# Substitutions in a minibinder against a Streptomyces NTF2 family protein

The target was a nuclear transport factor 2 (NTF2) family protein from Streptomyces, or possibly one domain of it.

Target sequence: MSLDVRDLLAPAAPGKADLPLAPDVVFHSPVADYSGRDDVAHLFPKLGQCLTGIEPVQEFTEDGGRHSVTTFHGSVRDETVYGAFVQEVDDQGRLTEATLLIRPLSTLRTAVSLMREALTADPLPSSR

Starting minibinder, 79 residues: SEEEDERLREKMRPLVRELQEIRRNVGGEEGTRLMHETIKRYTRPIPEILEFLKPFGLNPDNEKHVESSADFLIVFAGQ

The site combined a helical stretch of the target, Leu105 to Thr120, with nearby Leu124 and the loop and strand from Val31 to Tyr34. It offered nonpolar side chains alongside two arginines, Arg109 and Arg116.

All structures and binding effects were computed, not measured. Each trial made substitutions in the template, the best binder so far, and these were carried forward only when the variant outranked it.

## 1. Pro55→Thr/Asp71→Asn/Phe72→Leu

In the starting binder, Pro55 on helix 3 rested against target Leu119 and Thr120. On helix 4, Asp71 grazed target Val31, while Phe72 covered Val31, Ala32 and Val112. The predicted effect on binding was unfavorable.

The binder shifted pose, with Thr55 hydrogen-bonding to target Arg116, Asn71 to Asp33, and Leu72 packing against Val31 alone. The new polar bonds may not have repaid the lost nonpolar contact.

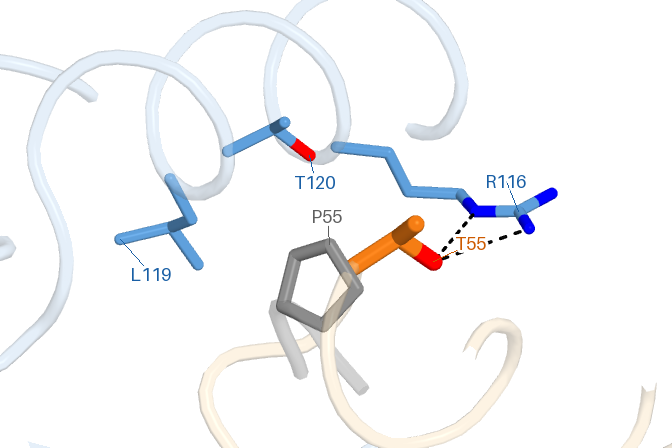
Pro55→Thr, with the old side chain in gray, the new one in orange, and target Arg116, Leu119 and Thr120 in blue. Only one of the repeated predictions is pictured each time, with dashes for its possible hydrogen bonds; the discussion ignores those that don't recur across predictions.

## 2. Glu2→Tyr/Asp71→Leu

Glu2, on binder helix 1, formed a salt bridge with target Arg77, and Asp71 brushed Val31. The modeled complex suggested that this pair loosened binding relative to the template.

Tyr2 lay against target Ser113, and Leu71 found no lasting partner. Binder Ser68 lost its hold on target Val31 and Ala32, which may have outweighed small packing gains elsewhere.

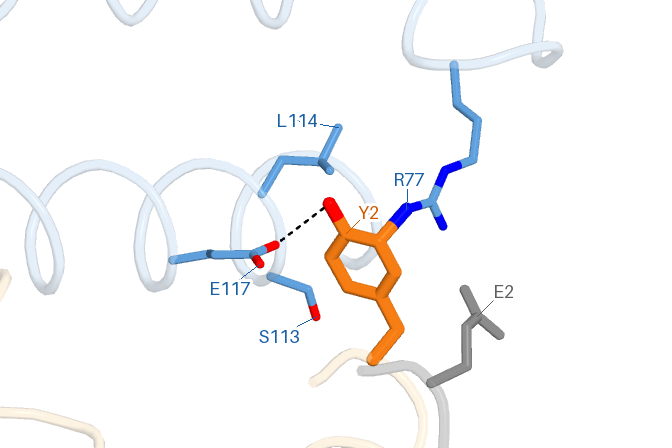
Glu2→Tyr with target Arg77, Ser113, Leu114 and Glu117.

## 3. Phe52→Asp/Phe72→Ile

Phe52, on binder helix 3, leaned on target Arg116, while Phe72 spanned Val31, Ala32 and Val112. The substitutions seemed to diminish predicted affinity sharply.

No reliable complex emerged. Removing two aromatic rings probably stripped away too much packing surface.

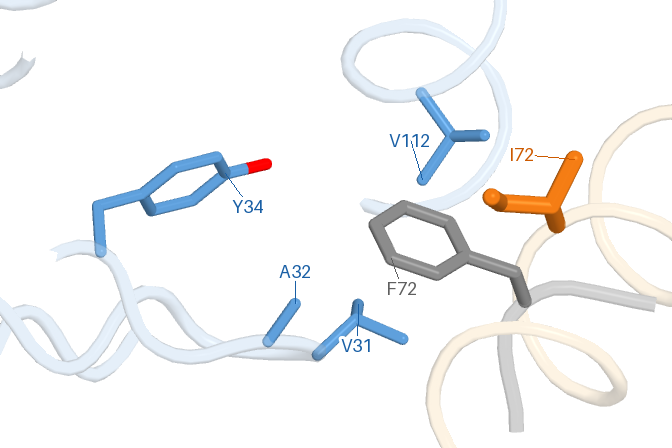
Phe72→Ile, overlaid on the template's pose, with target Val31, Ala32 and Val112.

## 4. Val75→Phe/Phe76→Val

On binder helix 4, Val75 nestled among target Leu108, Arg109 and Val112, its backbone hydrogen-bonded to Arg109. Phe76 skimmed target Arg109 and Ser113. The variant was predicted to be a far worse binder than the template.

Its placement was uncertain. A ring may have been too bulky for the valine's niche, though shrinking position 76 could also have mattered.

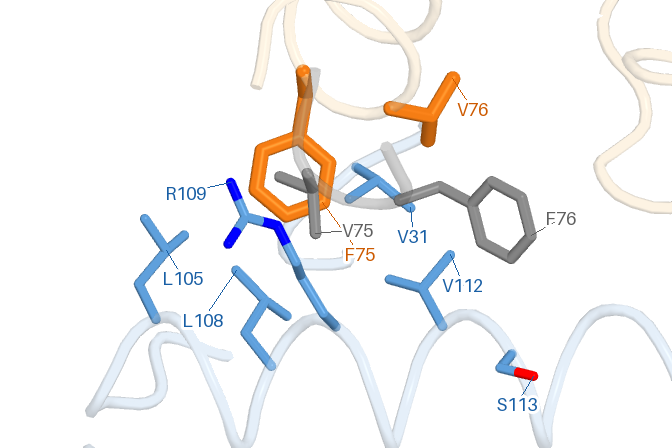
Val75→Phe/Phe76→Val with target Leu108, Arg109, Val112 and Ser113.

## 5. Ser1→Tyr/Phe72→Trp

The binder's terminal Ser1 hardly reached target Glu117, whereas Phe72 sat on Val31, Ala32 and Val112. With these substitutions, the modeled binder appeared to bind much less tightly.

No dependable pose was found. Tryptophan's double ring may have crowded the space between the target's loop and helix.

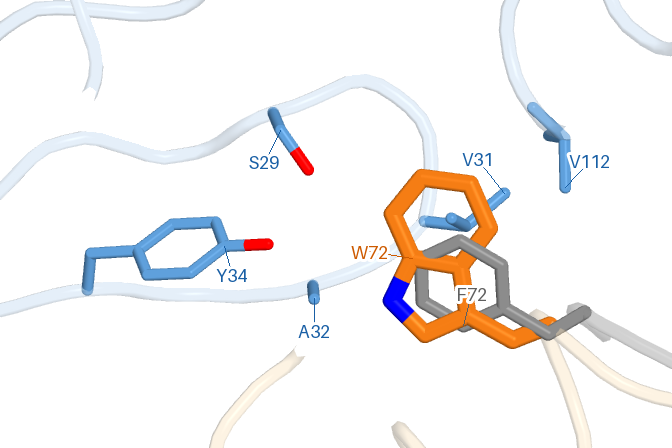
Phe72→Trp with target Val31, Ala32, Tyr34 and Val112.

## 6. Phe72→Arg/Phe76→Tyr

Binder Phe72 occupied the nonpolar patch around target Val31, and Phe76 lightly touched Arg109 and Ser113. Scoring the pair suggested far poorer predicted binding.

The variant could not be placed confidently. Burying arginine's charge among valines would plausibly be costly, although its effect was not isolated.

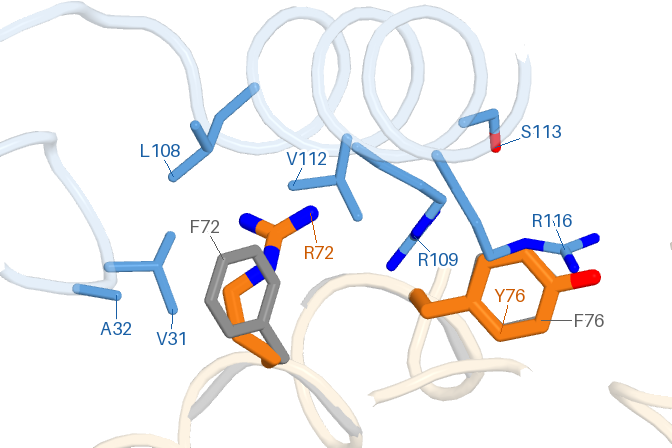
Phe72→Arg/Phe76→Tyr, overlaid on the template's pose, with target Val31, Arg109, Val112 and Ser113.

## 7. Phe56→Asp/Ser68→Trp

Phe56, on binder helix 3, pressed against target Met115, Arg116 and Leu119. Ser68, on helix 4, touched target Ala32 and hydrogen-bonded to the Val31 backbone. The computed effect on binding was strongly unfavorable.

No convincing arrangement emerged. Aspartate probably suited the nonpolar surface poorly, and tryptophan may not have fitted where serine had.

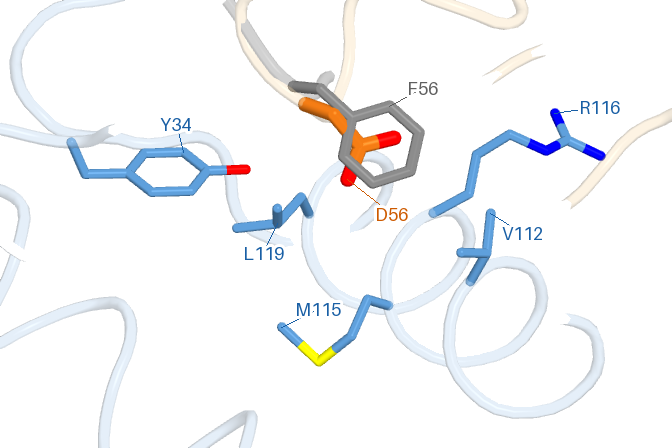
Phe56→Asp, overlaid on the template's pose, with target Met115, Arg116 and Leu119.

## 8. Asp5→His/Phe56→Leu/Gly78→Asn

Asp5, on binder helix 1, formed a salt bridge with target Arg116, which Phe56 also contacted. The backbone of Gly78, in the binder's tail, hydrogen-bonded to target Arg109. Modeling suggested that the trio greatly loosened binding.

The pose was unresolved. Removing both an acid and a ring may have undone the grip on Arg116.

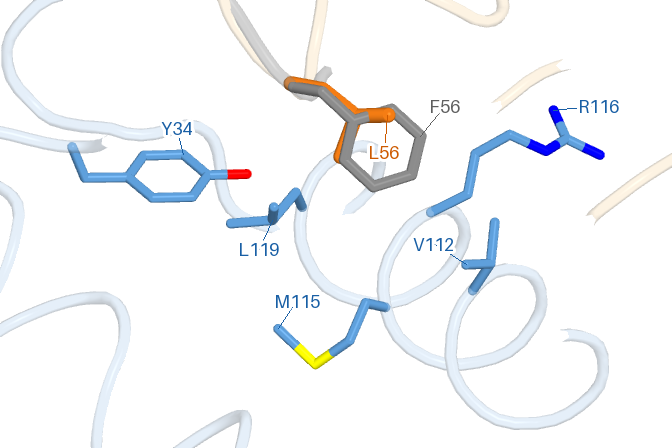
Phe56→Leu, overlaid on the template's pose, with target Met115, Arg116 and Leu119.

## 9. Leu8→Asp/Phe52→Tyr/Phe72→Ile

Leu8, on binder helix 1, grazed target Arg116, Phe52 lay against that arginine, and Phe72 covered the Val31 patch. The substitutions seemed to diminish computed affinity severely.

There were no trustworthy contacts to interpret. Isoleucine, branched close to the backbone, might fit poorly at position 72, but neither trial containing it tested it alone.

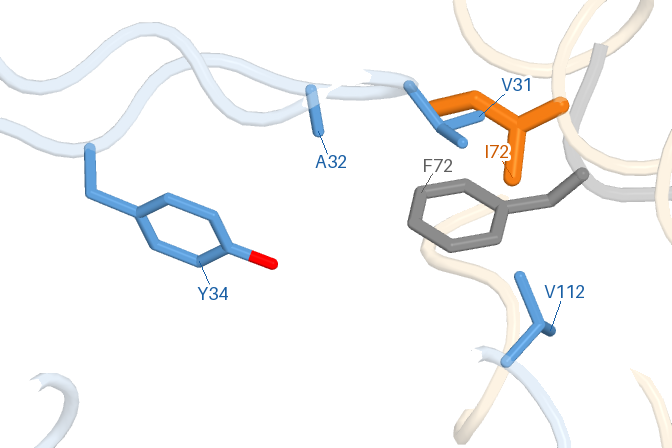
Phe72→Ile, overlaid on the template's pose, with target Val31, Ala32 and Val112.

## 10. Phe72→Leu/Gln79→Asp

Binder Phe72 contacted target Val31, Ala32 and Val112, and the terminal Gln79 brushed Arg109. The variant was predicted to be a far better binder than the template, and replaced it.

Leu72 kept both target valines, while Asp79 had no stable partner. The binder's Glu2 salt bridge disappeared, as did packing of Phe56 on target Leu119 and Val75 on Val112, so contacts did not explain the gain. Leucine may have fitted more easily, or the acid complemented the arginine-bearing site. Leu72 had also appeared in the unfavorable trial 1, so it did not guarantee improvement.

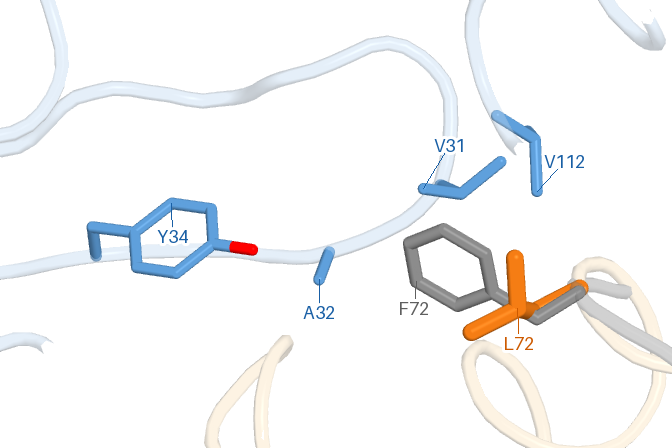
Phe72→Leu with target Val31, Ala32, Tyr34 and Val112.

## 11. Phe52→Glu/Gly57→Leu

Binder Phe52 rested on target Arg116, and loop residue Gly57 just reached target Leu124. With this pair, the modeled binder appeared to bind far less tightly.

No reliable pose remained. As in trial 3, an acid apparently could not replace the ring beside Arg116, though losing glycine may also have strained the loop.

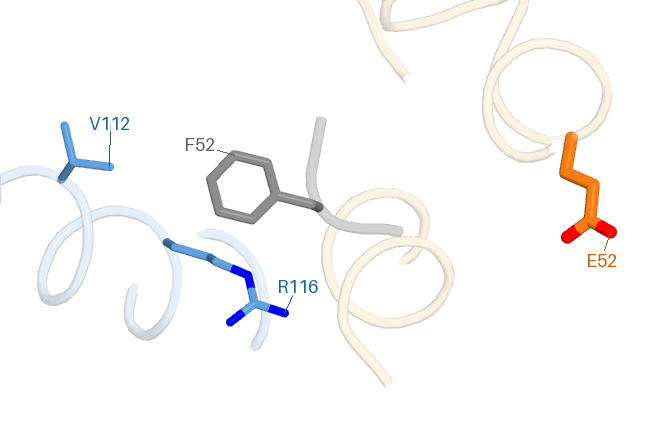
Phe52→Glu, overlaid on the template's pose, with target Val112 and Arg116.

## 12. Glu21→Phe/Pro55→Thr/Ile74→Glu

Glu21, on binder helix 1, had no persistent target contact. Pro55 touched target Leu119 and Thr120, and Ile74, on helix 4, skimmed Arg109. Scoring suggested better predicted binding, and all three substitutions entered the template.

Thr55 packed against target Arg116 and Leu119, while Phe21 stayed unengaged and Glu74 marginal. Elsewhere, binder Arg9 gained a hydrogen bond to target Ser113, and Phe76 settled onto Val112 and Ser113. Replacing a helical proline may have eased the fit, and Glu74 may have added attraction toward Arg109.

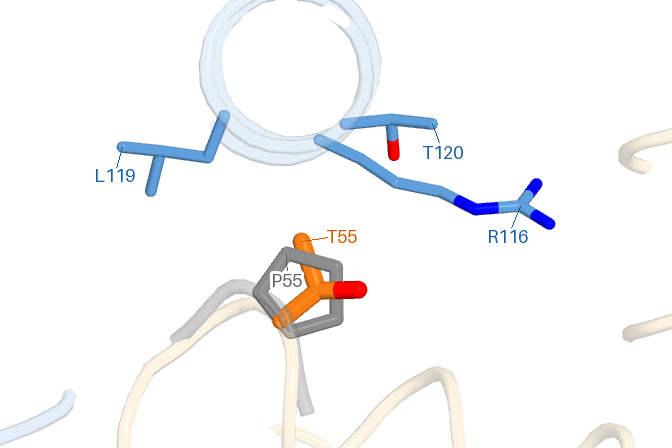
Pro55→Thr with target Arg116, Leu119 and Thr120.

## 13. Glu74→Arg/Phe76→Val

Binder Glu74 grazed target Arg109, and Phe76 now lay on Val112 and Ser113. The predicted effect on binding was strongly unfavorable.

Arg74 made no steady contact, Val76 scarcely reached the target, and binder Arg9 lost its hydrogen bond. Valine was probably too short, consistent with trial 4, and target Arg109 may have repelled the new arginine.

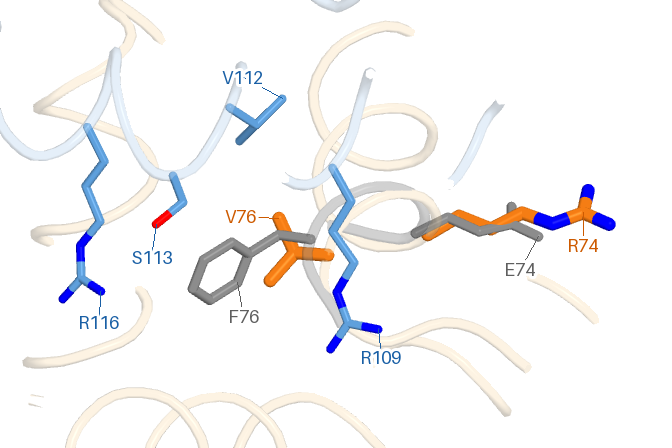
Glu74→Arg/Phe76→Val with target Arg109, Val112 and Ser113.

## 14. Phe56→Tyr/Leu58→Met/Leu72→Phe

Binder Phe56 contacted target Val112, Met115 and Arg116, its backbone hydrogen-bonded to Tyr34. Loop residue Leu58 brushed target Ala32, and Leu72 bridged Val31 and Val112. The modeled complex suggested much looser binding.

Tyr56 added a hydrogen bond to the target's Val112 backbone, and Met58 and Phe72 both reached Ala32. However, binder Val75 lost target Val31 and Leu105, and Arg9 lost Ser113. The added bulk may have displaced neighboring contacts.

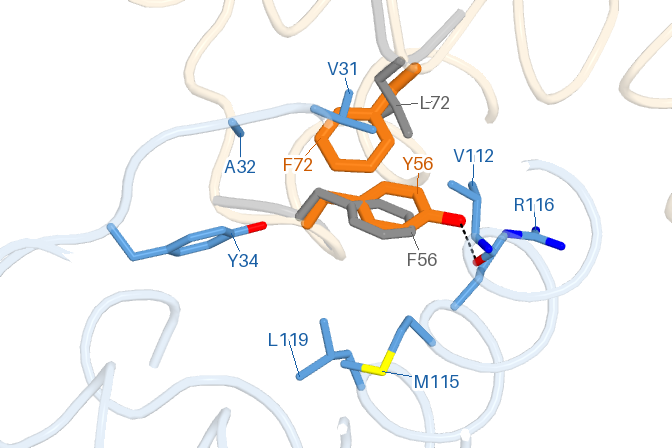
Phe56→Tyr/Leu72→Phe with target Val31, Ala32, Val112 and Met115.

## 15. Thr55→Phe/Leu72→Met

Binder Thr55 touched target Arg116 and Leu119, and Leu72 touched Val31 and Val112. The pair seemed to diminish predicted affinity.

Phe55 left Arg116 and lay on target Leu119, Thr120 and Pro123, while Met72 kept leucine's partners. Binder Val75 again lost target Val31 and Leu105, hinting that helix 4 sat less snugly.

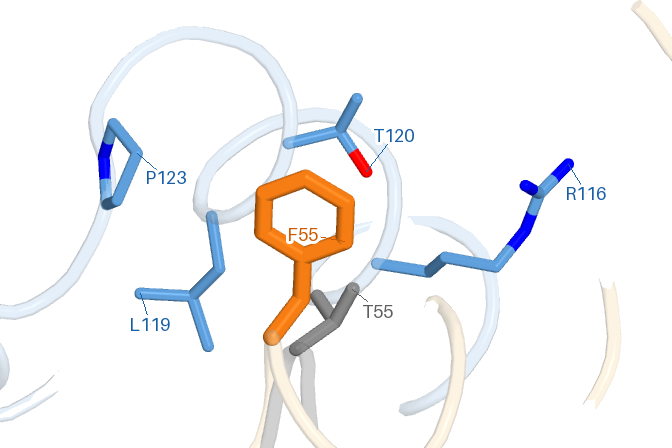
Thr55→Phe with target Arg116, Leu119, Thr120 and Pro123.

## 16. Phe76→Ile/Gly78→Asp

Binder Phe76 covered target Val112 and Ser113, while Gly78 only skimmed Arg109. The variant was computed to be a far worse binder than the template.

Both new residues made only glancing contact. Binder Arg9 lost its hydrogen bond and Val75 part of its packing, suggesting that the ring had helped seat this region.

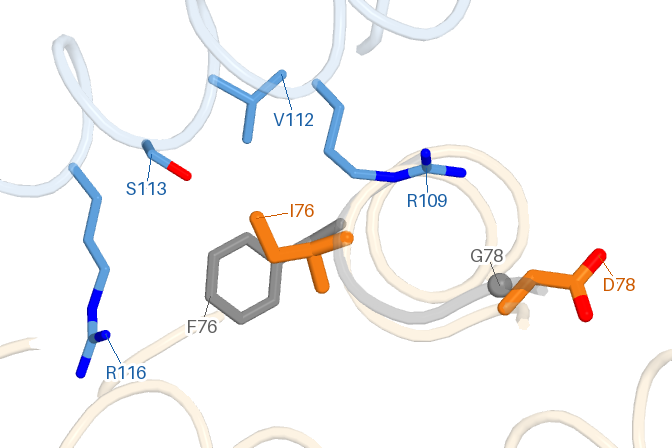
Phe76→Ile/Gly78→Asp with target Arg109, Val112 and Ser113.

## 17. Asp5→Thr/Phe52→Trp/Val75→Leu

Binder Asp5 and Phe52 both engaged target Arg116, and Val75 sat among Val31, Leu105, Leu108 and Arg109. With these substitutions, the modeled binder appeared to bind much less tightly.

Its position was uncertain. Removing the salt bridge while enlarging two packed side chains may have spoiled the fit.

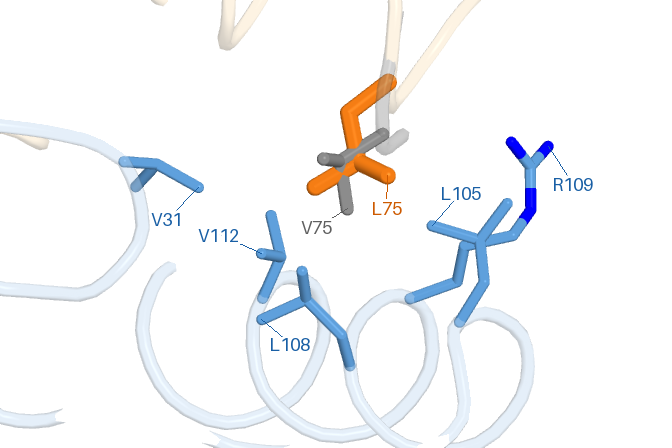
Val75→Leu with target Val31, Leu105, Leu108 and Arg109.

## 18. Thr55→Leu/Leu58→Trp

Binder Thr55 rested on target Arg116 and Leu119, and Leu58 grazed Ala32. Scoring the pair suggested far poorer predicted binding.

Leu55 added target Thr120, and Trp58 covered Val31 and Ala32. Yet binder Phe56, Ser68 and Val75 lost target Tyr34, Ala32 and Leu105, respectively. Bulk at the rim may have pried the interface apart.

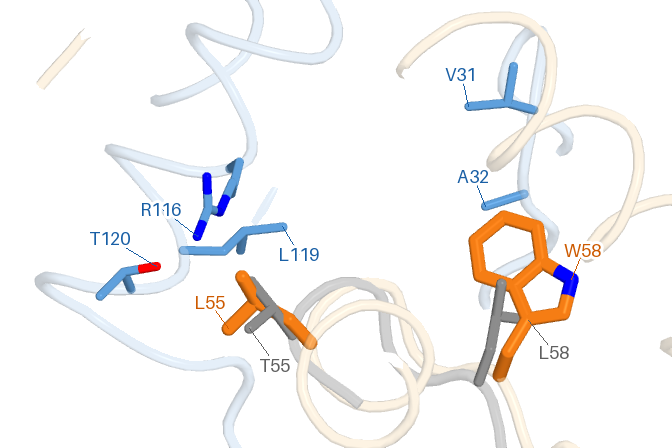
Thr55→Leu/Leu58→Trp with target Val31, Ala32, Arg116, Leu119 and Thr120.

## The best design and what the predictions favored

The best design came from trial 12 and carried Glu21→Phe/Pro55→Thr/Phe72→Leu/Ile74→Glu/Gln79→Asp. It ranked far above the start, with a confidently predicted interface.

Final sequence: SEEEDERLREKMRPLVRELQFIRRNVGGEEGTRLMHETIKRYTRPIPEILEFLKTFGLNPDNEKHVESSADLLEVFAGD

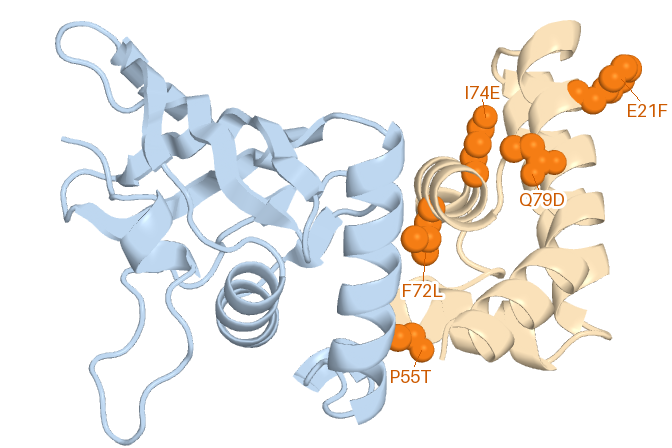
The final complex, with the target in pale blue, the binder in pale orange and side chains differing from the start as orange spheres.

The predictions favored a closely fitted nonpolar face, although no substitution was tested alone. On binder helix 4, this meant moderately sized Leu72 against target Val31 and Val112, compact Val75 beside Leu105 and Leu108, aromatic Phe76 over Val112 and Ser113, and small Ser68 at Ala32. On helix 3, the rings of Phe52 and Phe56 and the smaller Thr55 surrounded target Arg116. Helix 1 supplied polar support, with acidic Asp5 pairing with that arginine and Arg9 hydrogen-bonding to target Ser113.

The predictions disfavored variants with charges at binder positions 52, 56 or 72, smaller aliphatic residues at 76, or extra bulk at 55, 58, 72 or 75. Near the binder's C-terminus, the favored design carried acids at 74 and 79, whereas variants with Arg74 or Asp78 fared poorly. Above all, the predictions favored preserving the fit around Val75 and Phe76 over adding contacts at the rim.